Side-chain swaps in a nanobody modelled against UPF0235 protein ENO00_09000

The target is the bacterial UPF0235 protein ENO00_09000.

Target sequence: MISIKETTDGVVFNIRVLPRSSRCEIAGIQNDALKLKITAPPIEGQANEECIRFLSDALGVKRNRISIIAGRKSKNKSVAVTGLTTKDIESIIPT

Starting nanobody, numbered sequentially rather than by an antibody scheme: QVQLVESGGGLVQPGRSLRLSCAASGYTISNRYMAWYRQAPGKQRELVASINIAGKADYADSVKGRFTISRDNGKNTVYLQMNSLKPEDTAVYYCNVRSDDYWGQGTQVTVSS

Folding the sequences together gives this model.
């Protein structure tokens, strides 16, 4: 079960990043966080940019509506997305 | 680089059906929200249908019950099945990643007797 906080402008949720994967994908939920496989190495700028790009593509929103608000140097990150609801985030989680 | 090619448009009589295709190359659609838009002459481009990475579809009120969006990730292609076509559906139809980064050239759909 993913933990999602609704804010005035959108949502905040947690991701767990698995770097150096063969492809980008959502790998389920771990500890109430959305697990993301990314191809980038675990270098802060590259991994963060790939996470934002992946979520932008998966959720269908422009990159500037997505920010990493905590954990920029960690595999465990908090992400804010403007203009979406809890249902929008839940809709992309594999069953 | 990324290329989106729409096809399947044409001139049809009201009440008939068309199936549009959007073939993507240089870009894998399986992890991407995909959408169909349309633009009639003198009007702004409007969202018609969207499908997310889990297959959840959403539709404009004007096409609900008549249009169906789908994807085939193996063919890297998105479809729009358009049934019970009306003159009001006349437009150029575009597929797009909802992020607005990638637009195809569009395919003309004309519904007229």
């Amino acid at each position: 079960m993913i933990s999602i906080k609704e804010t005035t402008d959108g949502v905040v949720f947690n991701i767990r990043v698995l770097p150096r994967s063969s492809r980008c994908e959502i790998a389920g939920i771990q500890n109430d966080a959305l697990k993301l496989k990314i191809t980038a190495p675990p270098i802060e700028g590259q991994a963060n940019e790939e996470c934002i790009r992946f979520l932008s593509d998966a959720l269908g929103v422009k990159r500037n509506r997505i920010s990493i608000i905590a954990g920029r140097k960690s595999k465990n990150k908090s992400v804010a997305v403007t203009g979406l609801t809890t249902k929008d985030i839940e809709s992309i989680i594999p069953t | 680089q990324v290329q989106l090619v729409e096809s399947g448009g044409g001139l049809v009589q009201p009440g008939r059906s068309l199936r549009l295709s959007c073939a993507a190359s240089g870009y894998t659609i399986s992890n991407r929200y995909m959408a169909w838009y349309r633009q009639a002459p003198g009007k702004q481009r409007e969202l018609v249908a969207s499908i997310n990475i889990a297959g959840k579809a959403d539709y404009a009120d004007s096409v609900k019950g008549r249009f169906t969006i789908s994807r085939d990730n193996g063919k890297n292609t998105v479809y729009l099945q358009m049934n019970s076509l009306k003159p009001e559906d006349t437009a150029v139809y575009y597929c797009n990643v909802r992020s607005d980064d990638y637009w195809g050239q569009g395919t003309q759909v004309t519904v007229s007797s």

All structures and effects described here come from computer predictions of the interface, not from measurements.

The first mutant changes tyrosine 33 to phenylalanine in the binder's CDR1 loop. Tyr33 makes a backbone-to-backbone hydrogen bond with the target's Asp57 and rests against its Leu59 and Gly60, where a helix ends. The modelled interaction is essentially unchanged, and the starting design remains the running best. Phe33 keeps the same contacts, suggesting that the tyrosine hydroxyl contributes little.

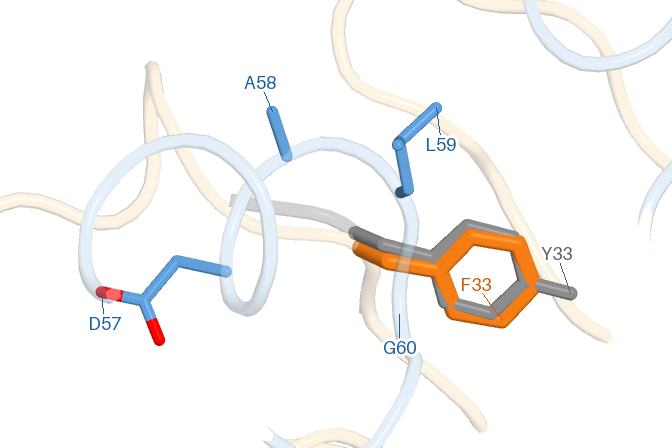
Tyrosine 33 to phenylalanine beside target Asp57, Ala58, Leu59 and Gly60, with the old side chain gray, the new one orange and target residues blue. Throughout, dashed lines are the polar contacts of just the one model drawn; the description keeps to bonds found in a majority of the models.

At the same site, facing target Asp57, Leu59 and Gly60, the next swap is tyrosine 33 to leucine. The modelled interaction becomes much stronger, and this mutant is now the running best. Leu33 has the same partners as tyrosine, so the contacts alone do not explain the gain. A smaller, flexible hydrophobic group may fit the end of the helix better than a ring.

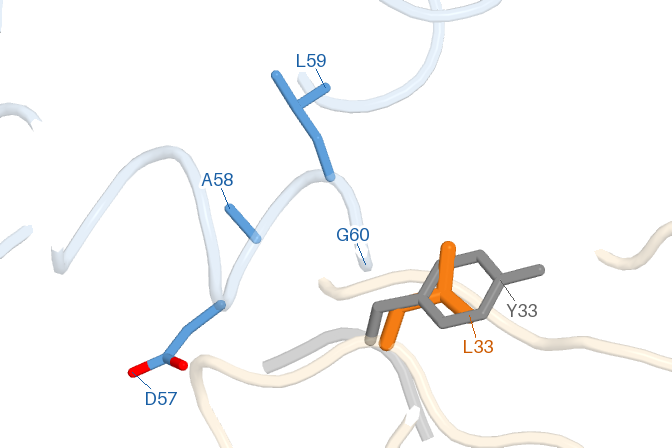
Tyrosine 33 to leucine, with target Asp57, Ala58, Leu59 and Gly60.

In CDR3, aspartate 101 to asparagine alters a residue that forms a salt bridge with the target's Lys62. The result is a far weaker modelled interaction, and the swap is dropped. The mutant cannot be placed reliably on the target. Because asparagine is close to aspartate in shape, the missing negative charge is the likely cause.

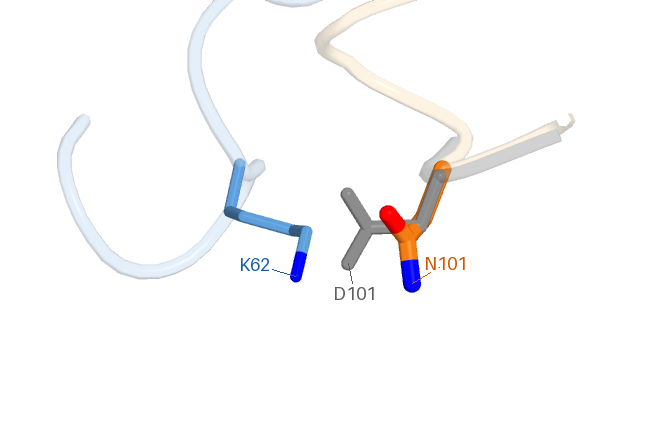
Aspartate 101 to asparagine near target Lys62, with the mutant overlaid on the earlier pose.

Serine 99 to aspartate, also in CDR3, replaces a residue that touches the target's Ser56 and hydrogen-bonds to its Asp57. The modelled interaction weakens sharply, so serine stays. Asp99 only grazes target Gly60 and Lys62. The binder's Asp100 also leaves the vicinity of target Asp57, and its Asp101 loses the salt bridge. Another negative charge beside an acidic target residue probably pushes the loop away.

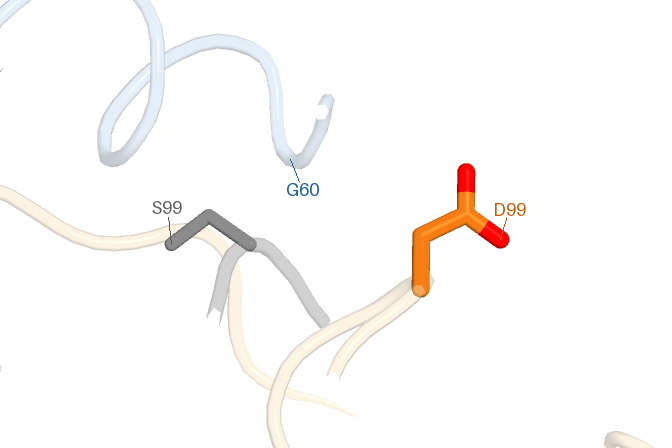
Serine 99 to aspartate near target Gly60, with the earlier binder overlaid on the new pose.

The next mutant combines isoleucine 53 to phenylalanine in CDR2 with arginine 98 to glutamine in CDR3. Ile53 nestles against the target's Ala58 and Ile92, while Arg98 lies against its Gly60. Together the swaps leave the modelled interaction much weaker, and neither is kept. No dependable binding arrangement emerges. The ring may be too bulky for the space between the target's helices, but its effect cannot be separated from that of glutamine.

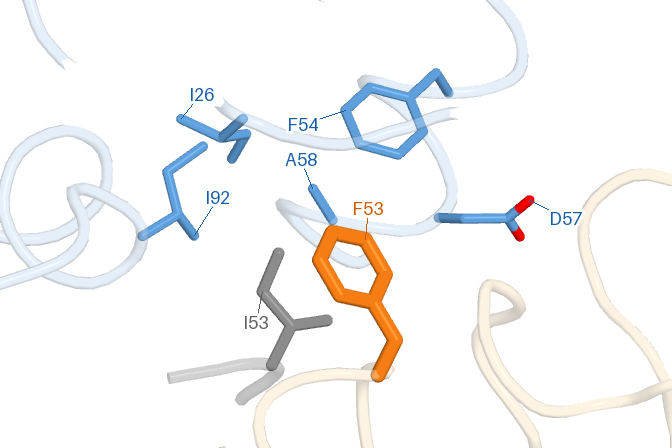
Isoleucine 53 to phenylalanine, with target Ile26, Phe54, Asp57, Ala58 and Ile92.

Serine 30 to arginine in CDR1 is paired with lysine 56 to arginine in CDR2. Ser30 has no consistent contact with the target, and Lys56 leans on the target's Ser91. The modelled interaction gets stronger, and both swaps enter the running best. Arg56 still touches Ser91 and adds hydrogen bonds to the target backbone at Ser91 and Ile93, while Arg30 sits near the target's similarly charged Arg23. Arginine's broad set of donors suits backbone carbonyls, making position 56 a plausible source of the gain, although neither swap is tested alone.

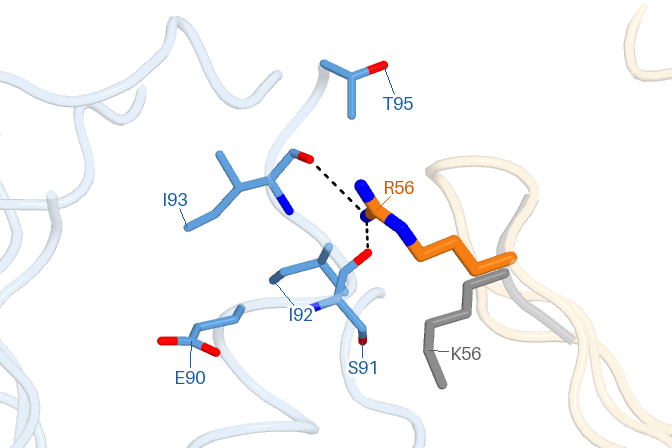
Lysine 56 to arginine, with target Glu90, Ser91, Ile92, Ile93 and Thr95.

Asparagine 52 to glycine removes a CDR2 side chain. Asn52 hydrogen-bonds to both the backbone and the side chain of the target's Ser91 and touches its Ile92. A large drop in the modelled interaction follows, and the running best stands. The prediction no longer settles on a position for the binder. Glycine offers no amide for these bonds and may also loosen the loop.

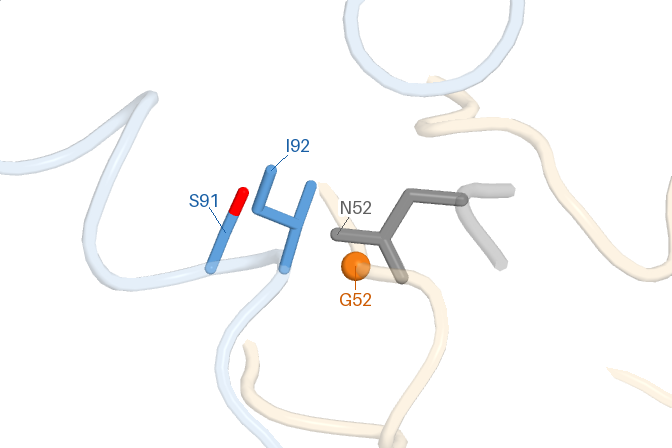
Asparagine 52 to glycine, with target Ser91 and Ile92.

Within CDR1, arginine 30 to asparagine accompanies leucine 33 to isoleucine. Arg30 lies near the target's Arg23, and Leu33 bonds to the backbone of target Asp57 while touching Leu59. The modelled interaction is far weaker with this pair, which is set aside. With the binder's placement uncertain, no new contacts can be described. Isoleucine branches close to the backbone and might disturb the hydrogen bond there, but either swap could be responsible.

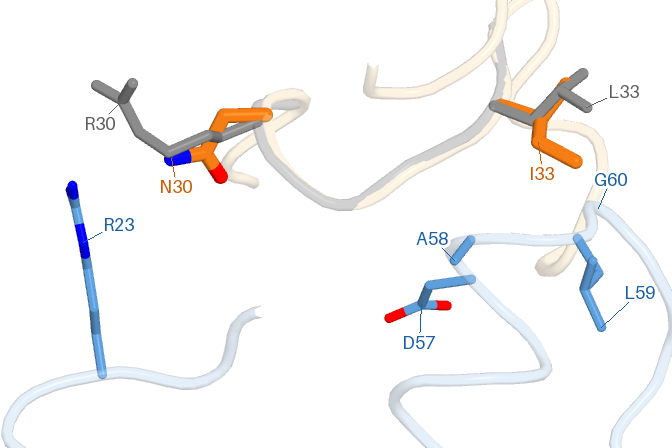
Arginine 30 to asparagine and leucine 33 to isoleucine, overlaid on the earlier pose with target Arg23 and Asp57 through Gly60.

Serine 99 to isoleucine puts a hydrophobic group where the binder hydrogen-bonds to target Asp57 and touches Gly60. This greatly weakens the modelled interaction and is not carried forward. Ile99 meets target Gly60 and Val61 but cannot make the side-chain hydrogen bond. The binder's Leu33 also loses touch with target Leu59, and its Arg98 with Gly60, suggesting that the added bulk displaces neighbouring residues.

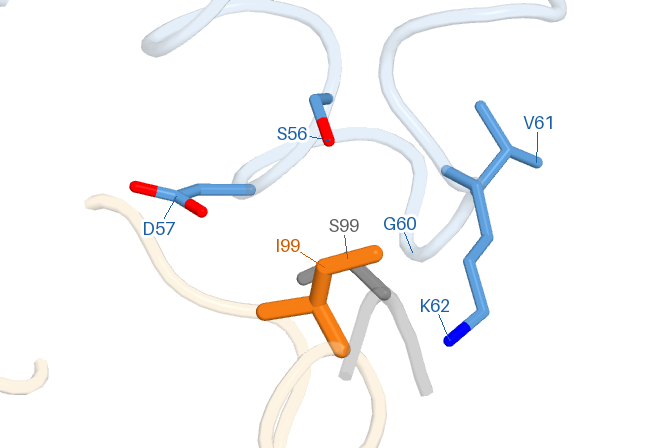
Serine 99 to isoleucine, with target Ser56, Asp57, Gly60, Val61 and Lys62.

Another CDR1 mutant joins asparagine 31 to valine with leucine 33 to alanine. Asn31 hydrogen-bonds to the backbone of target Cys24, touches Phe54 and pairs its own backbone with that of target Ala58. Leu33 contacts target Asp57 and Leu59. The modelled interaction falls steeply, and both swaps are discarded. The complex has no well-defined arrangement. Valine lacks the polar amide and alanine offers less hydrophobic surface, so either loss, or both, may matter.

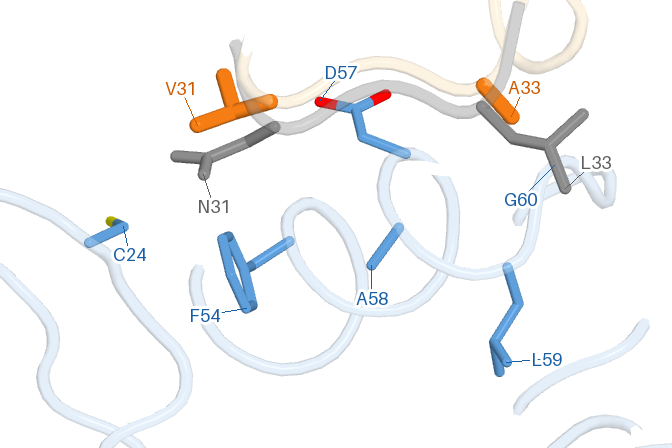
Asparagine 31 to valine and leucine 33 to alanine, with target Cys24, Phe54 and Asp57 through Gly60.

Asparagine 52 to leucine is tried together with arginine 98 to tyrosine. The former site engages the target's Ser91 and Ile92, and the latter its Gly60. With a much weaker modelled interaction, this mutant leaves the running best in place. It finds no convincing seat on the target. Leucine resembles asparagine in size but has no side-chain donor or acceptor, which fits the glycine result, though Tyr98 may contribute too.

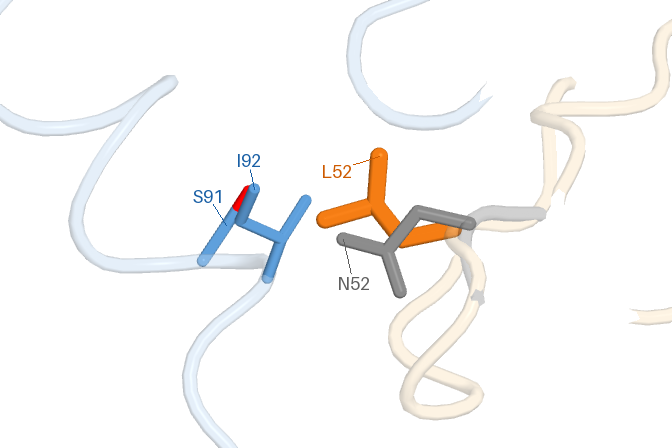
Asparagine 52 to leucine near target Ser91 and Ile92, with the mutant overlaid on the earlier pose.

Asparagine 31 to serine shortens the binder residue that contacts target Cys24, Phe54 and Ala58. The modelled interaction gets weaker, so asparagine is retained. Ser31 still touches Phe54, but the hydrogen bonds to Cys24 and Ala58 disappear, as do those from the binder's Arg56 to the target backbone. Serine is probably too short to reach Cys24, and the distant losses suggest a shift in how the binder sits.

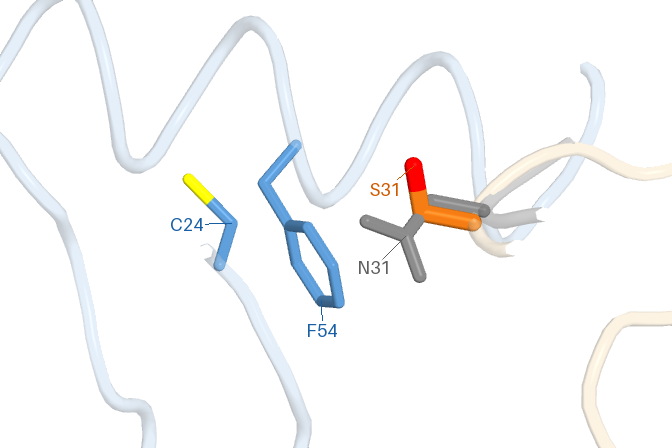
Asparagine 31 to serine, with target Cys24 and Phe54.

Leucine 33 to proline changes the binder residue that touches target Leu59 and bonds, backbone to backbone, with Asp57. Here the modelled interaction becomes far weaker, and leucine stays. No trustworthy docking is predicted. Proline has no backbone NH to donate and restricts the chain's shape, so it probably disrupts the pairing with Asp57.

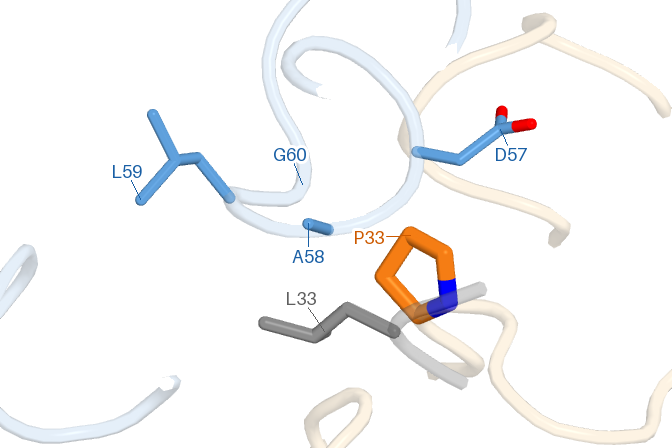
Leucine 33 to proline, with target Asp57, Ala58, Leu59 and Gly60.

Serine 99 to threonine adds a methyl group to the CDR3 residue that bonds to target Asp57 and touches Gly60. The modelled interaction holds about level, and the running best keeps serine. Thr99 lies along target Gly60, Val61 and Lys62 without the hydrogen bond, and the binder's Asp100 moves away from the like charge of target Asp57. These changes may offset each other. The site appears to need a small, neutral polar residue more than that particular bond.

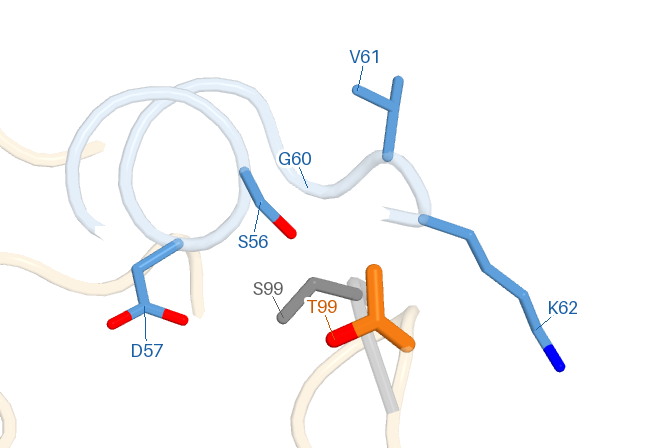
Serine 99 to threonine, with target Ser56, Asp57, Gly60, Val61 and Lys62.

Arginine 98 to proline replaces a CDR3 residue whose only partner is the target's Gly60. The swap strengthens the modelled interaction and joins the running best. Pro98 rests on the same glycine, so no new contact accounts for the improvement. Its ring may hold the loop in a suitable shape, and the arginine's charge appears dispensable.

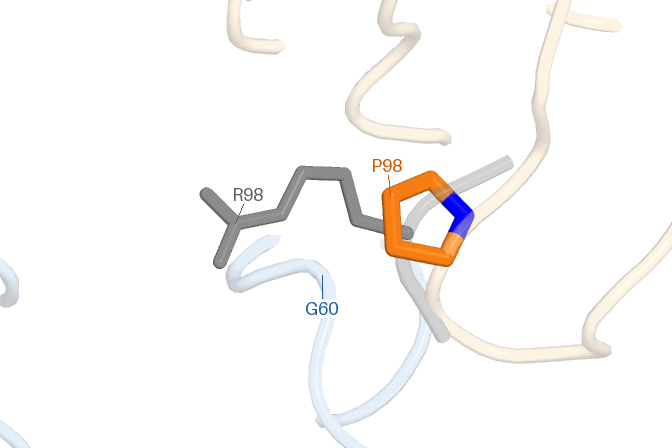
Arginine 98 to proline, with target Gly60.

Isoleucine 53 to valine trims the CDR2 side chain that lies against target Ala58 and Ile92. Little changes in the modelled interaction, and isoleucine is kept. Val53 reaches both partners, so a slightly smaller branched group seems sufficient for this hydrophobic patch.

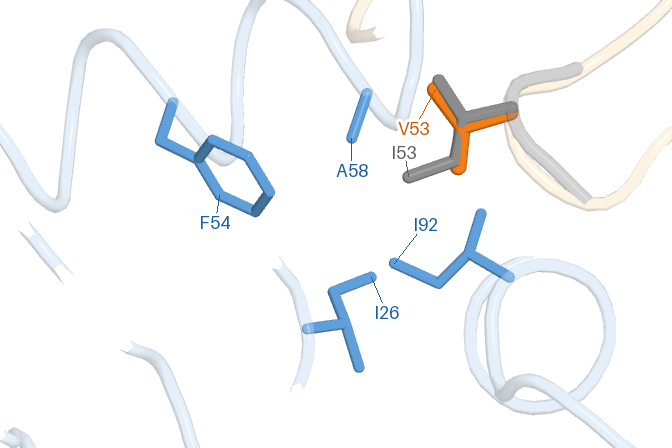
Isoleucine 53 to valine, with target Ile26, Phe54, Ala58 and Ile92.

Asparagine 31 to tyrosine places an aromatic ring at the binder's contact with target Cys24, Phe54 and Ala58. The modelled interaction weakens, and the swap is not adopted. Tyr31 touches Phe54 but, like serine, lacks the hydrogen bonds to Cys24 and Ala58. The site seems to depend on an amide of asparagine's length, for which a ring does not compensate.

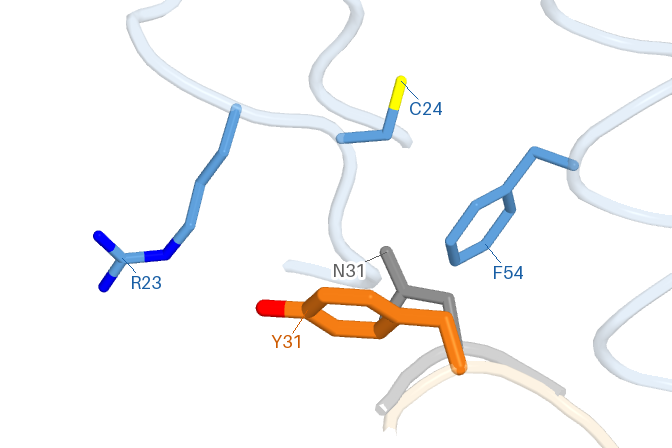
Asparagine 31 to tyrosine, with target Arg23, Cys24 and Phe54.

Isoleucine 53 to alanine leaves just a methyl group where the binder meets target Ala58 and Ile92. A weaker modelled interaction results, and the running best is unchanged. Ala53 makes no lasting contact with the target. Compared with valine, it is probably too short to reach the patch.

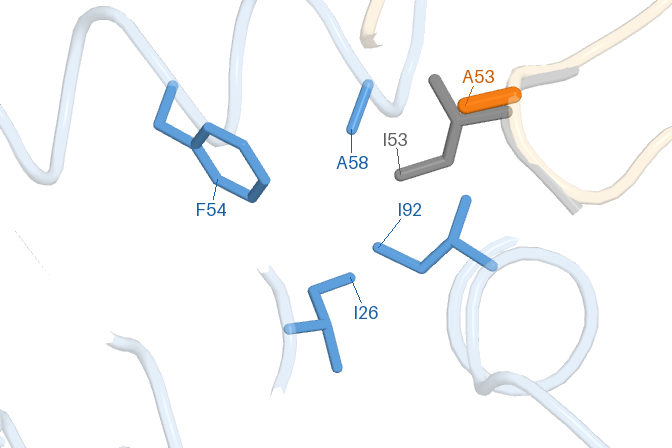
Isoleucine 53 to alanine, with target Ile26, Phe54, Ala58 and Ile92.

The best design overall carries serine 30 to arginine, tyrosine 33 to leucine, lysine 56 to arginine and arginine 98 to proline. Its interface is predicted with confidence, and its modelled interaction is far stronger than that of the starting nanobody.

Final sequence: QVQLVESGGGLVQPGRSLRLSCAASGYTIRNRLMAWYRQAPGKQRELVASINIAGRADYADSVKGRFTISRDNGKNTVYLQMNSLKPEDTAVYYCNVPSDDYWGQGTQVTVSS

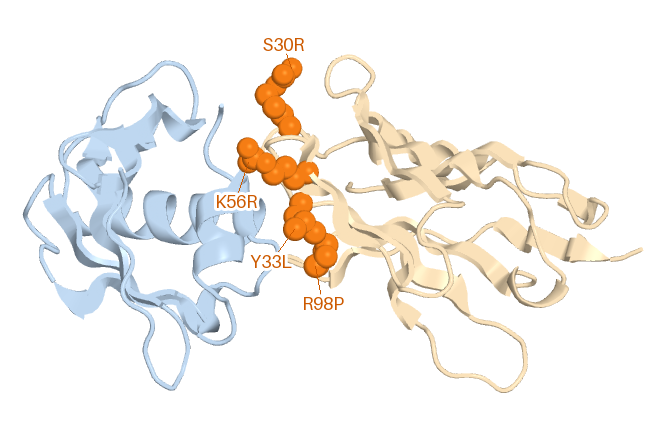
The whole final complex, with the target pale blue, the binder pale orange and side chains that differ from the start as orange spheres.

The predictions favor a binder that grips the target helix ending at Leu59, the loop after it, and the nearby Ser91 and Ile92. In CDR1, they favor Asn31 for its bonds to the target backbone, and leucine over an aromatic ring at position 33, with its backbone free to pair with target Asp57. The binder's Arg32 forms a salt bridge with that aspartate throughout the comparison of start and finish, but is not itself tested. In CDR2, they favor Asn52 against target Ser91 and isoleucine or valine at position 53 against target Ala58 and Ile92. Arg56 adds backbone hydrogen bonds, though its benefit is seen only together with Arg30. In CDR3, they favor proline at 98, serine or threonine at 99, and aspartate at 101, even though the latter's salt bridge with target Lys62 is not among the final contacts.

The predictions argue against serine or tyrosine at binder position 31, proline at 33, glycine at 52, alanine at 53, an acidic or bulky hydrophobic residue at 99, and neutralizing Asp101.